Scientist: The target is a type VI secretion protein from Pseudomonadota.

Target sequence: MRNGYLAGLFCCLALGLGGCSSLGFGPSVKLQAATLDVVSMANDDTPLAVDFVAVKDPELHKLLLGLPAAKWFEQREQLQRDYPEGIKVWGLELVPGQHLETEDVPIRGESAAGLLVYASYAGPGMHRLSLDTRKKVWLRFESKNMRLMEP

Starting minibinder: DEAEEFFDSVLSLVEKSDSIDELIDSIFKHIKGKFFRADSDGGVYEFVTDDYILVIKLNKKGELLIVLFDPDFRTLKSLTKKPNWKKSAQ

Predicted structure:
Amino acid sequence: MRNGYLAGLFCCLALGLGGCSSLGFGPSVKLQAATLDVVSMANDDTPLAVDFVAVKDPELHKLLLGLPAAKWFEQREQLQRDYPEGIKVWGLELVPGQHLETEDVPIRGESAAGLLVYASYAGPGMHRLSLDTRKKVWLRFESKNMRLMEP
Amino acid sequence: DEAEEFFDSVLSLVEKSDSIDELIDSIFKHIKGKFFRADSDGGVYEFVTDDYILVIKLNKKGELLIVLFDPDFRTLKSLTKKPNWKKSAQ
């Protein structure tokens, strides 16, 4: 149940149509696999909220690119109410030392001009990354900041 | 709901335990025969069933971090609490 049938259904639809980037009225979330590594003392050994945020509208995407994670987590309920079709969120809460691999990304295929990830570090910093059109990501949540790892 | 009942049953085991080792053993016994996998790595314990993924850690501050996910890794419930364990105070 964890790894397959929703992703499998999406893959069947995508494969049947060709030209994935032109399907369904514009760009969509391409992320299909994620590796999330949380170092053992991340965020002062406290849980870390991590939101993957699909943003449909280019103007909203630009707005959220300027938004630090602290403001995102403070305002996310209101933002989702104001843009119920324009913002889709996959929210996790990770513990320090956790290693997570998944091939079942809940927001895969959502209409999106951009894909962002926010992490709820208590310290200063933006704590936001742009994931672009990546099909796979490897994120390492270090003590005070998250990092997109290169293959 | 079922997720809340499951989470409450884990919290009940926390209250009945005196250490992380007792808690993990109690969880294993309580869900025996219903999980695909129960693993630990670096002090993080993961229990996997058909319906849930349960993650537990006792952090270095003496706090118990408990997170319940659905199979797609959406967080359903979470709690951080300092357990009232006599042996963990040593």

All structures and binding changes here are computed predictions, not measurements. What does D41E+V44T do to the binder?

Colleague: Predicted affinity falls sharply, so the start remains the working design. Loop residue V44 rests against target V95 and G97; threonine instead hydrogen-bonds to the target's P96 backbone, while binder K57 loses its bond to target S40. Lost nonpolar contact may be the cause, since loop position 41 has no lasting contact either way.

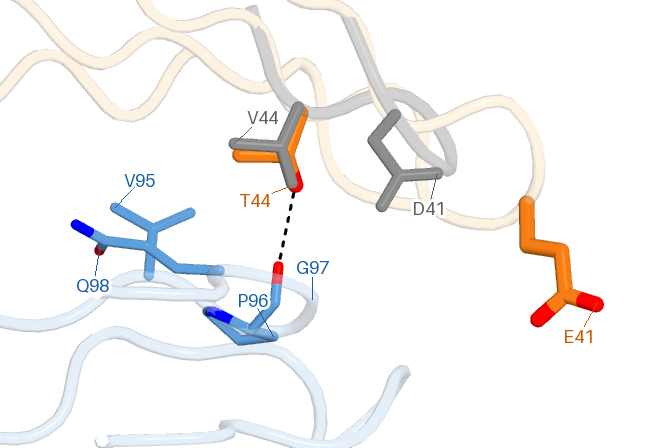
V44T and D41E, with target V95, P96 and G97; old side chains are gray, new ones orange and target residues blue. Throughout, dashed lines are the polar contacts of just the one model drawn; some don't hold up in repeat predictions, and the text doesn't count them.

Scientist: What about V55L+R74L?

Colleague: It is expected to hurt badly and is dropped. Binder V55, on strand 3, touches target V95 and Q98, and loop residue R74 touches target P106. The variant cannot be placed reliably, leaving the cause unclear.

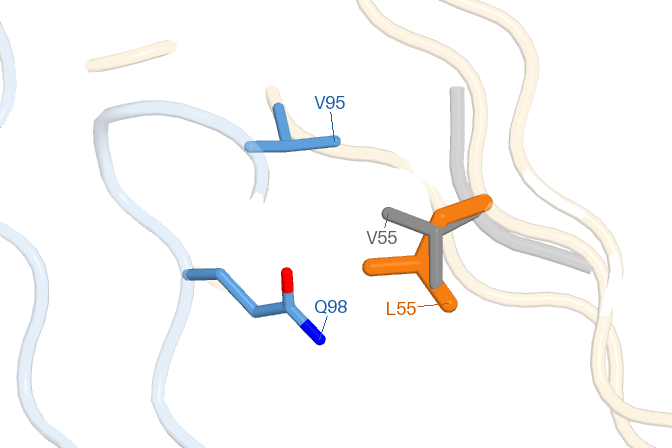
V55L beside target V95 and Q98.

Scientist: And L65F+T75S?

Colleague: Predicted affinity rises, and this becomes the working design. On strand 4, F65 keeps leucine's contacts with target P47 and V95 and adds P96. Loop residue S75 retains threonine's hydrogen bonds but stops leaning on target E93. Binder K57 settles against target V95 and P96, while a few neighboring contacts lapse. Aromatic rings sit well against prolines, which may explain the gain, though neither substitution is tested alone.

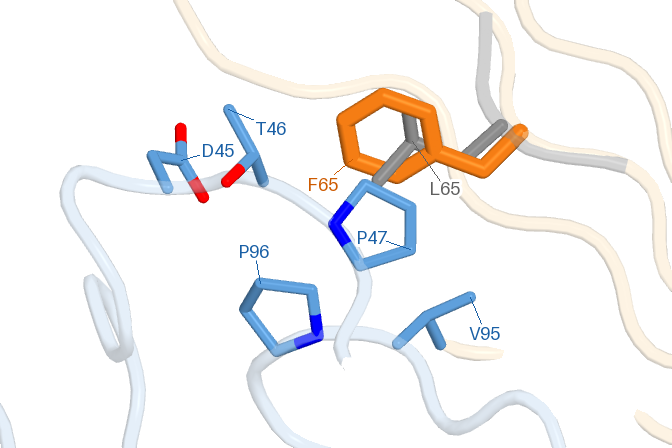
L65F with target P47, V95 and P96.

Scientist: How does F65W+F69Q+S75T fare?

Colleague: It is predicted to be strongly deleterious, with no dependable binding arrangement. Tryptophan may crowd the site F65 fills, and glutamine removes the strand 4 ring that meets target L92. S75T merely restores the starting residue.

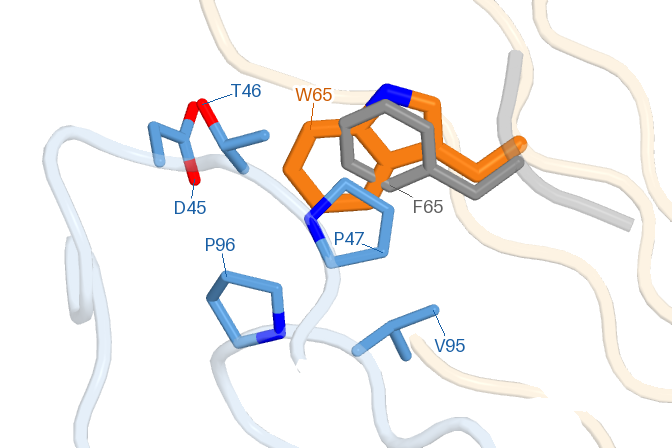
F65W with target P47, V95 and P96.

Scientist: What comes of D72Q+F73Y+S75L?

Colleague: These loop substitutions are predicted to be beneficial together and join the working design. Q72 keeps aspartate's contact with target P106 and hydrogen-bonds to target D104, plausibly also relieving repulsion between acids. Y73 preserves the contacts with target W90, L100 and T102. L75 trades a hydrogen bond to target E93 for packing against it, retaining its backbone bond to target G91. Individual contributions cannot be separated.

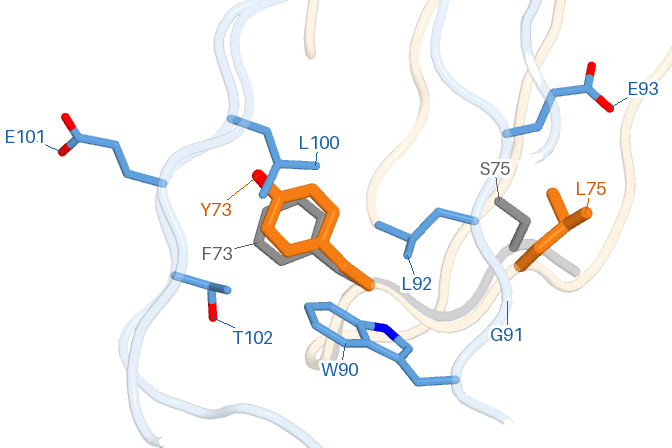
F73Y and S75L along target W90 to E93, L100 and T102.

Scientist: What does the round with P71K+L79K show?

Colleague: Predicted affinity is essentially unchanged, so neither is kept. Loop position 71 and strand 5 position 79 make no persistent target contact before or after.

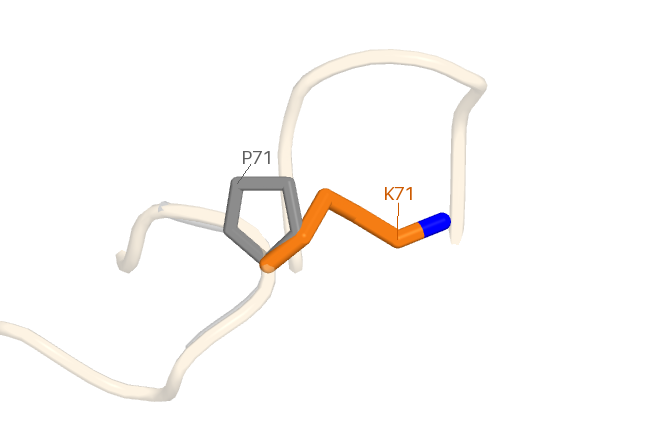
P71K, with no target residue near enough to draw.

Scientist: And V55T+E63Y?

Colleague: That is predicted to be neutral and is set aside. Valine and threonine alike only graze target V95 and Q98, and neither residue at 63, on strand 4, engages the target.

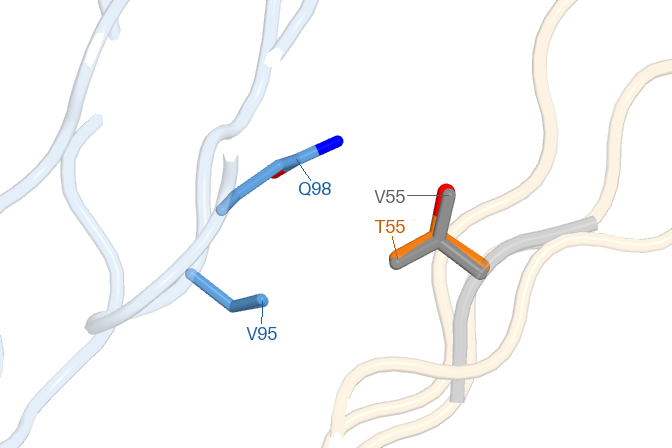
V55T beside target V95 and Q98.

Scientist: What about E15S+F28I?

Colleague: It is expected neither to help nor to hurt, and the working design stands. These positions, in helices 1 and 2, remain outside the interface.

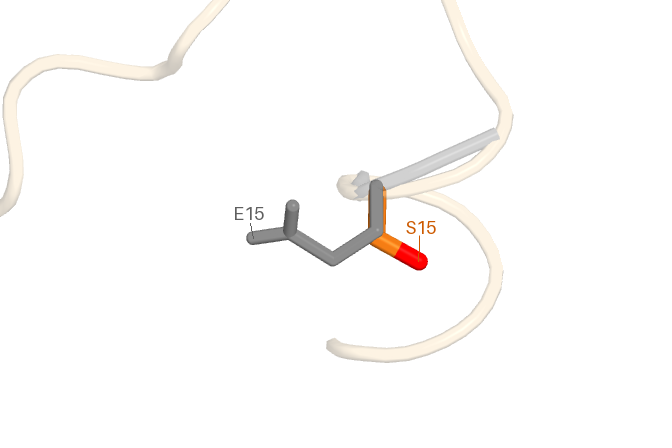
E15S, with no target residue within drawing distance.

Scientist: How about V55T+K61R?

Colleague: Predicted affinity holds level, so the pair is not adopted. T55 again skims the target. Loop residue K61 only brushes target D44, whereas arginine forms a salt bridge with it and hydrogen-bonds to the D44 and D45 backbone. Perhaps those bonds only repay the cost of shedding water and ordering a flexible side chain.

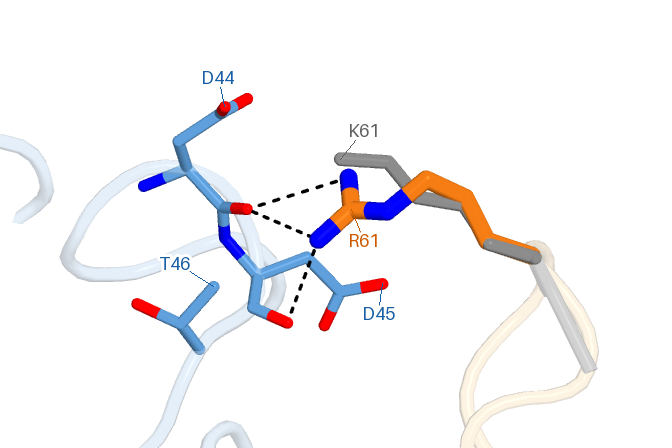
K61R near target D44, D45 and T46.

Scientist: What happens with V55S+F65M+F69K?

Colleague: Predicted affinity falls steeply. S55 stays peripheral, M65 loses target V95, and K69 exchanges contact with target L92 for hydrogen bonds to target E93 and Q98. Binder Y73 and L75 also lose their backbone bonds to target W90 and G91. New polar contacts, here and elsewhere, apparently cannot replace that packing and backbone pairing.

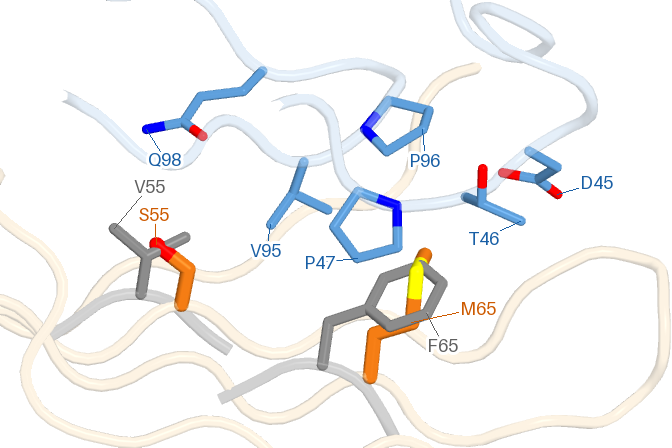
F65M and V55S with target P47, V95, P96 and Q98.

Scientist: And V44Y+K57I+Q72W?

Colleague: It is expected to hurt greatly, and no trustworthy complex emerges. Isoleucine cannot make the hydrogen bond from K57, on strand 3, to the target's P96 backbone. Tryptophan removes the amide that meets target D104, and tyrosine may overfill V44's place. Any of these could be responsible.

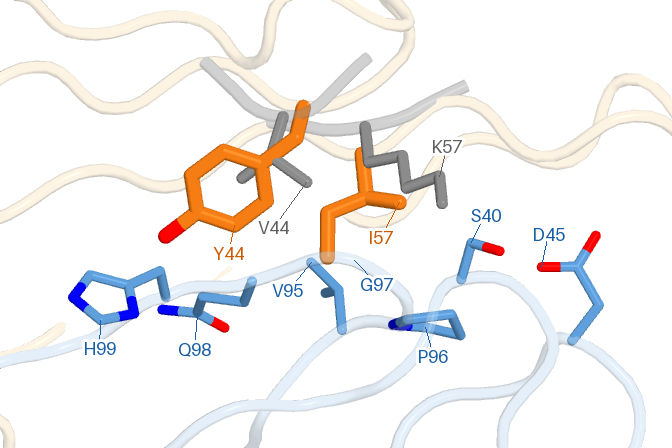
K57I and V44Y laid onto the earlier design's pose, near target V95 to Q98.

Scientist: What does K61H+S78T do?

Colleague: The prediction is neutral, and neither carries forward. H61 shifts a faint contact from target D44 to D45. On strand 5, T78 preserves serine's hydrogen bond to target E93 and adds packing there, without evident benefit.

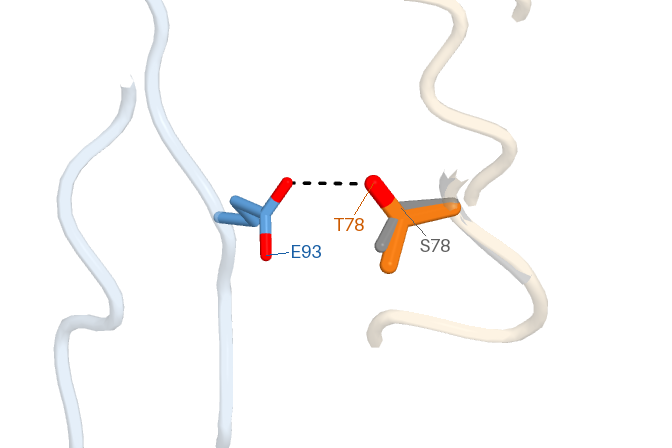
S78T beside target E93.

Scientist: And the round with K57S+Y73W+S78I?

Colleague: It is predicted to be severely deleterious, with the binder's placement uncertain. Serine is probably too short to reach target P96, isoleucine lacks the hydroxyl that bonds to target E93, and tryptophan may fit poorly against target L100 and T102.

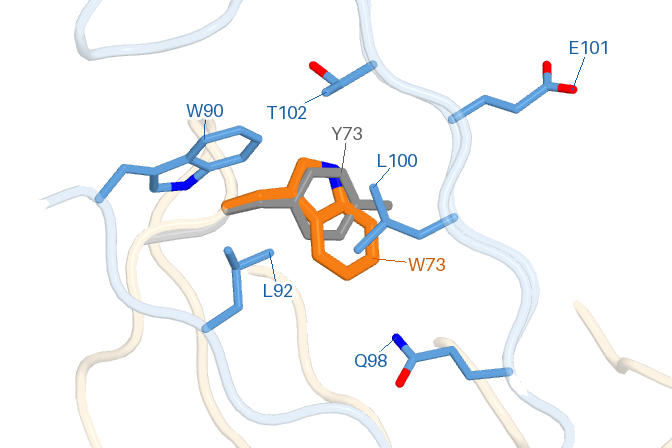
Y73W overlaid on the earlier design's pose, with target W90, L100 and T102.

Scientist: What about V44Q+N59F?

Colleague: Expected affinity falls a long way, and the new contacts cannot be established. Glutamine puts a polar group where V44 meets target V95, G97 and Q98. Phenylalanine cannot reproduce the hydrogen bond from N59, on strand 3, to the target's D45 backbone. Either could matter.

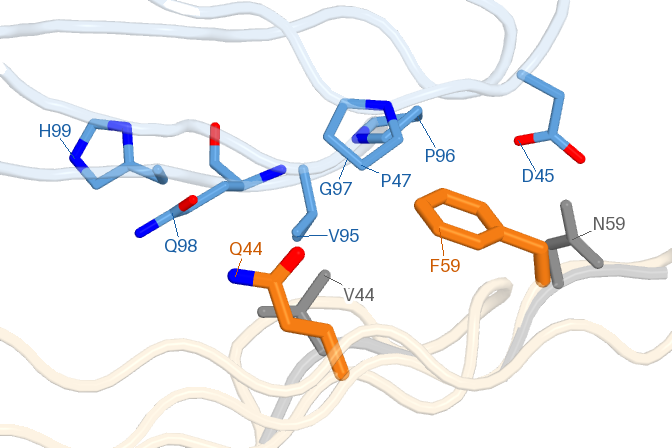
V44Q and N59F on the earlier design's pose, with target D45, V95 and G97.

Scientist: How does V55P+F65H+Y73K turn out?

Colleague: It is expected to hurt considerably. H65 hydrogen-bonds to the target's D45 backbone but loses P96. K73 forms a salt bridge with target D104, while binder Q72 lets go of target D104 and P106. P55 contacts target Q98, but proline may distort strand 3. The losses seem to outweigh the added bonds.

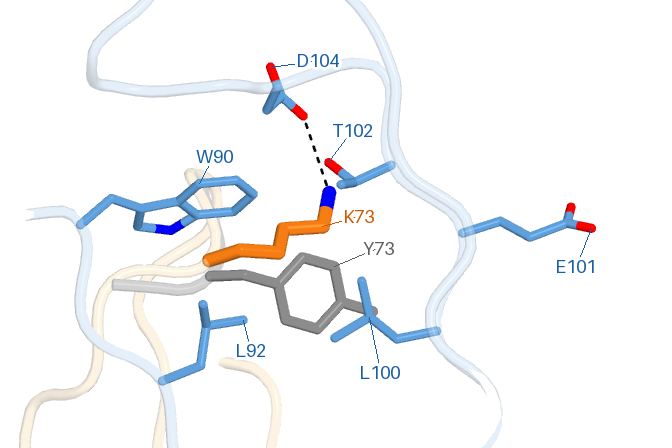
Y73K with target W90, L100, T102 and D104.

Scientist: And F65L+F69L?

Colleague: There is a large fall in predicted affinity. L65 keeps target P47 and V95 but loses P96, and L69 hardly reaches target L92. Binder K57 and K60 gain bonds to target D45 without compensating. Since leucine is also hydrophobic, ring size or shape probably matters at one or both positions.

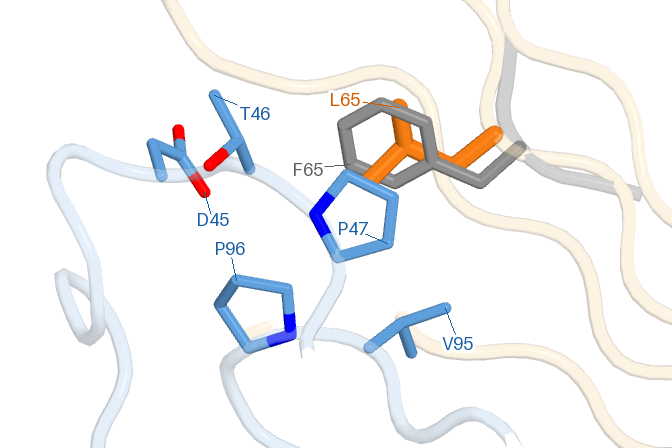
F65L with target P47, V95 and P96.

Scientist: What about K57I+K60H+F65Y?

Colleague: That is predicted to be highly deleterious and gives no credible binding geometry. Loop residue K60 only brushes target D45, so likelier causes are losing K57's bond to target P96 or pushing a hydroxyl into F65's nonpolar site.

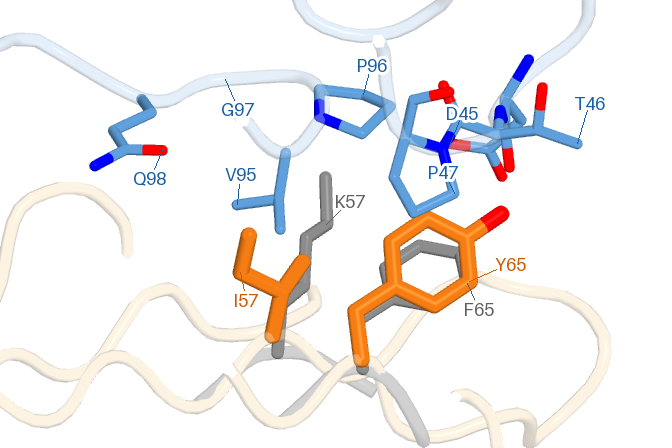
F65Y and K57I superimposed on the earlier design's pose, with target P47, V95 and P96.

Scientist: Which design is best overall?

Colleague: The working design carrying L65F+D72Q+F73Y+T75L relative to the start. Its predicted affinity is higher than the start's, and its interface is modelled with confidence.

Its sequence: DEAEEFFDSVLSLVEKSDSIDELIDSIFKHIKGKFFRADSDGGVYEFVTDDYILVIKLNKKGELFIVLFDPQYRLLKSLTKKPNWKKSAQ

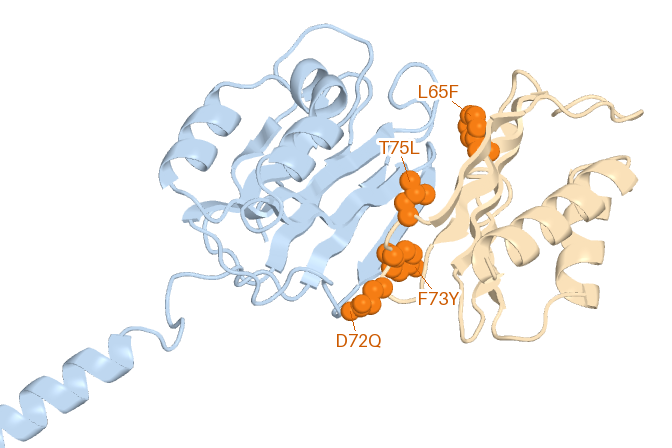
The whole final complex, with the target pale blue, the binder pale orange and side chains that differ from the start as orange spheres.

Scientist: So what does this target want from a binder?

Colleague: The predictions favor phenylalanine at binder 65, against target P47, V95 and P96, and at 69, against target L92, supported by compact valines at 44 and 67. In the binder's loop they favor neutral, hydrogen-bonding Q72 beside target D104, R74 against target P106, and Y73 and L75 packing while their backbones bond to target W90 and G91. They also favor keeping the hydrogen-bonding side chains of K57, N59 and serine or threonine at 78, which meet target P96, D45 and E93 respectively.

Because substitutions come in groups, these preferences are inferences. The predictions disfavor combinations that replace the two phenylalanines, make position 44 polar or bulky, or remove those hydrogen-bonding groups. They give little reason to add a salt bridge at the rim or alter positions away from the target.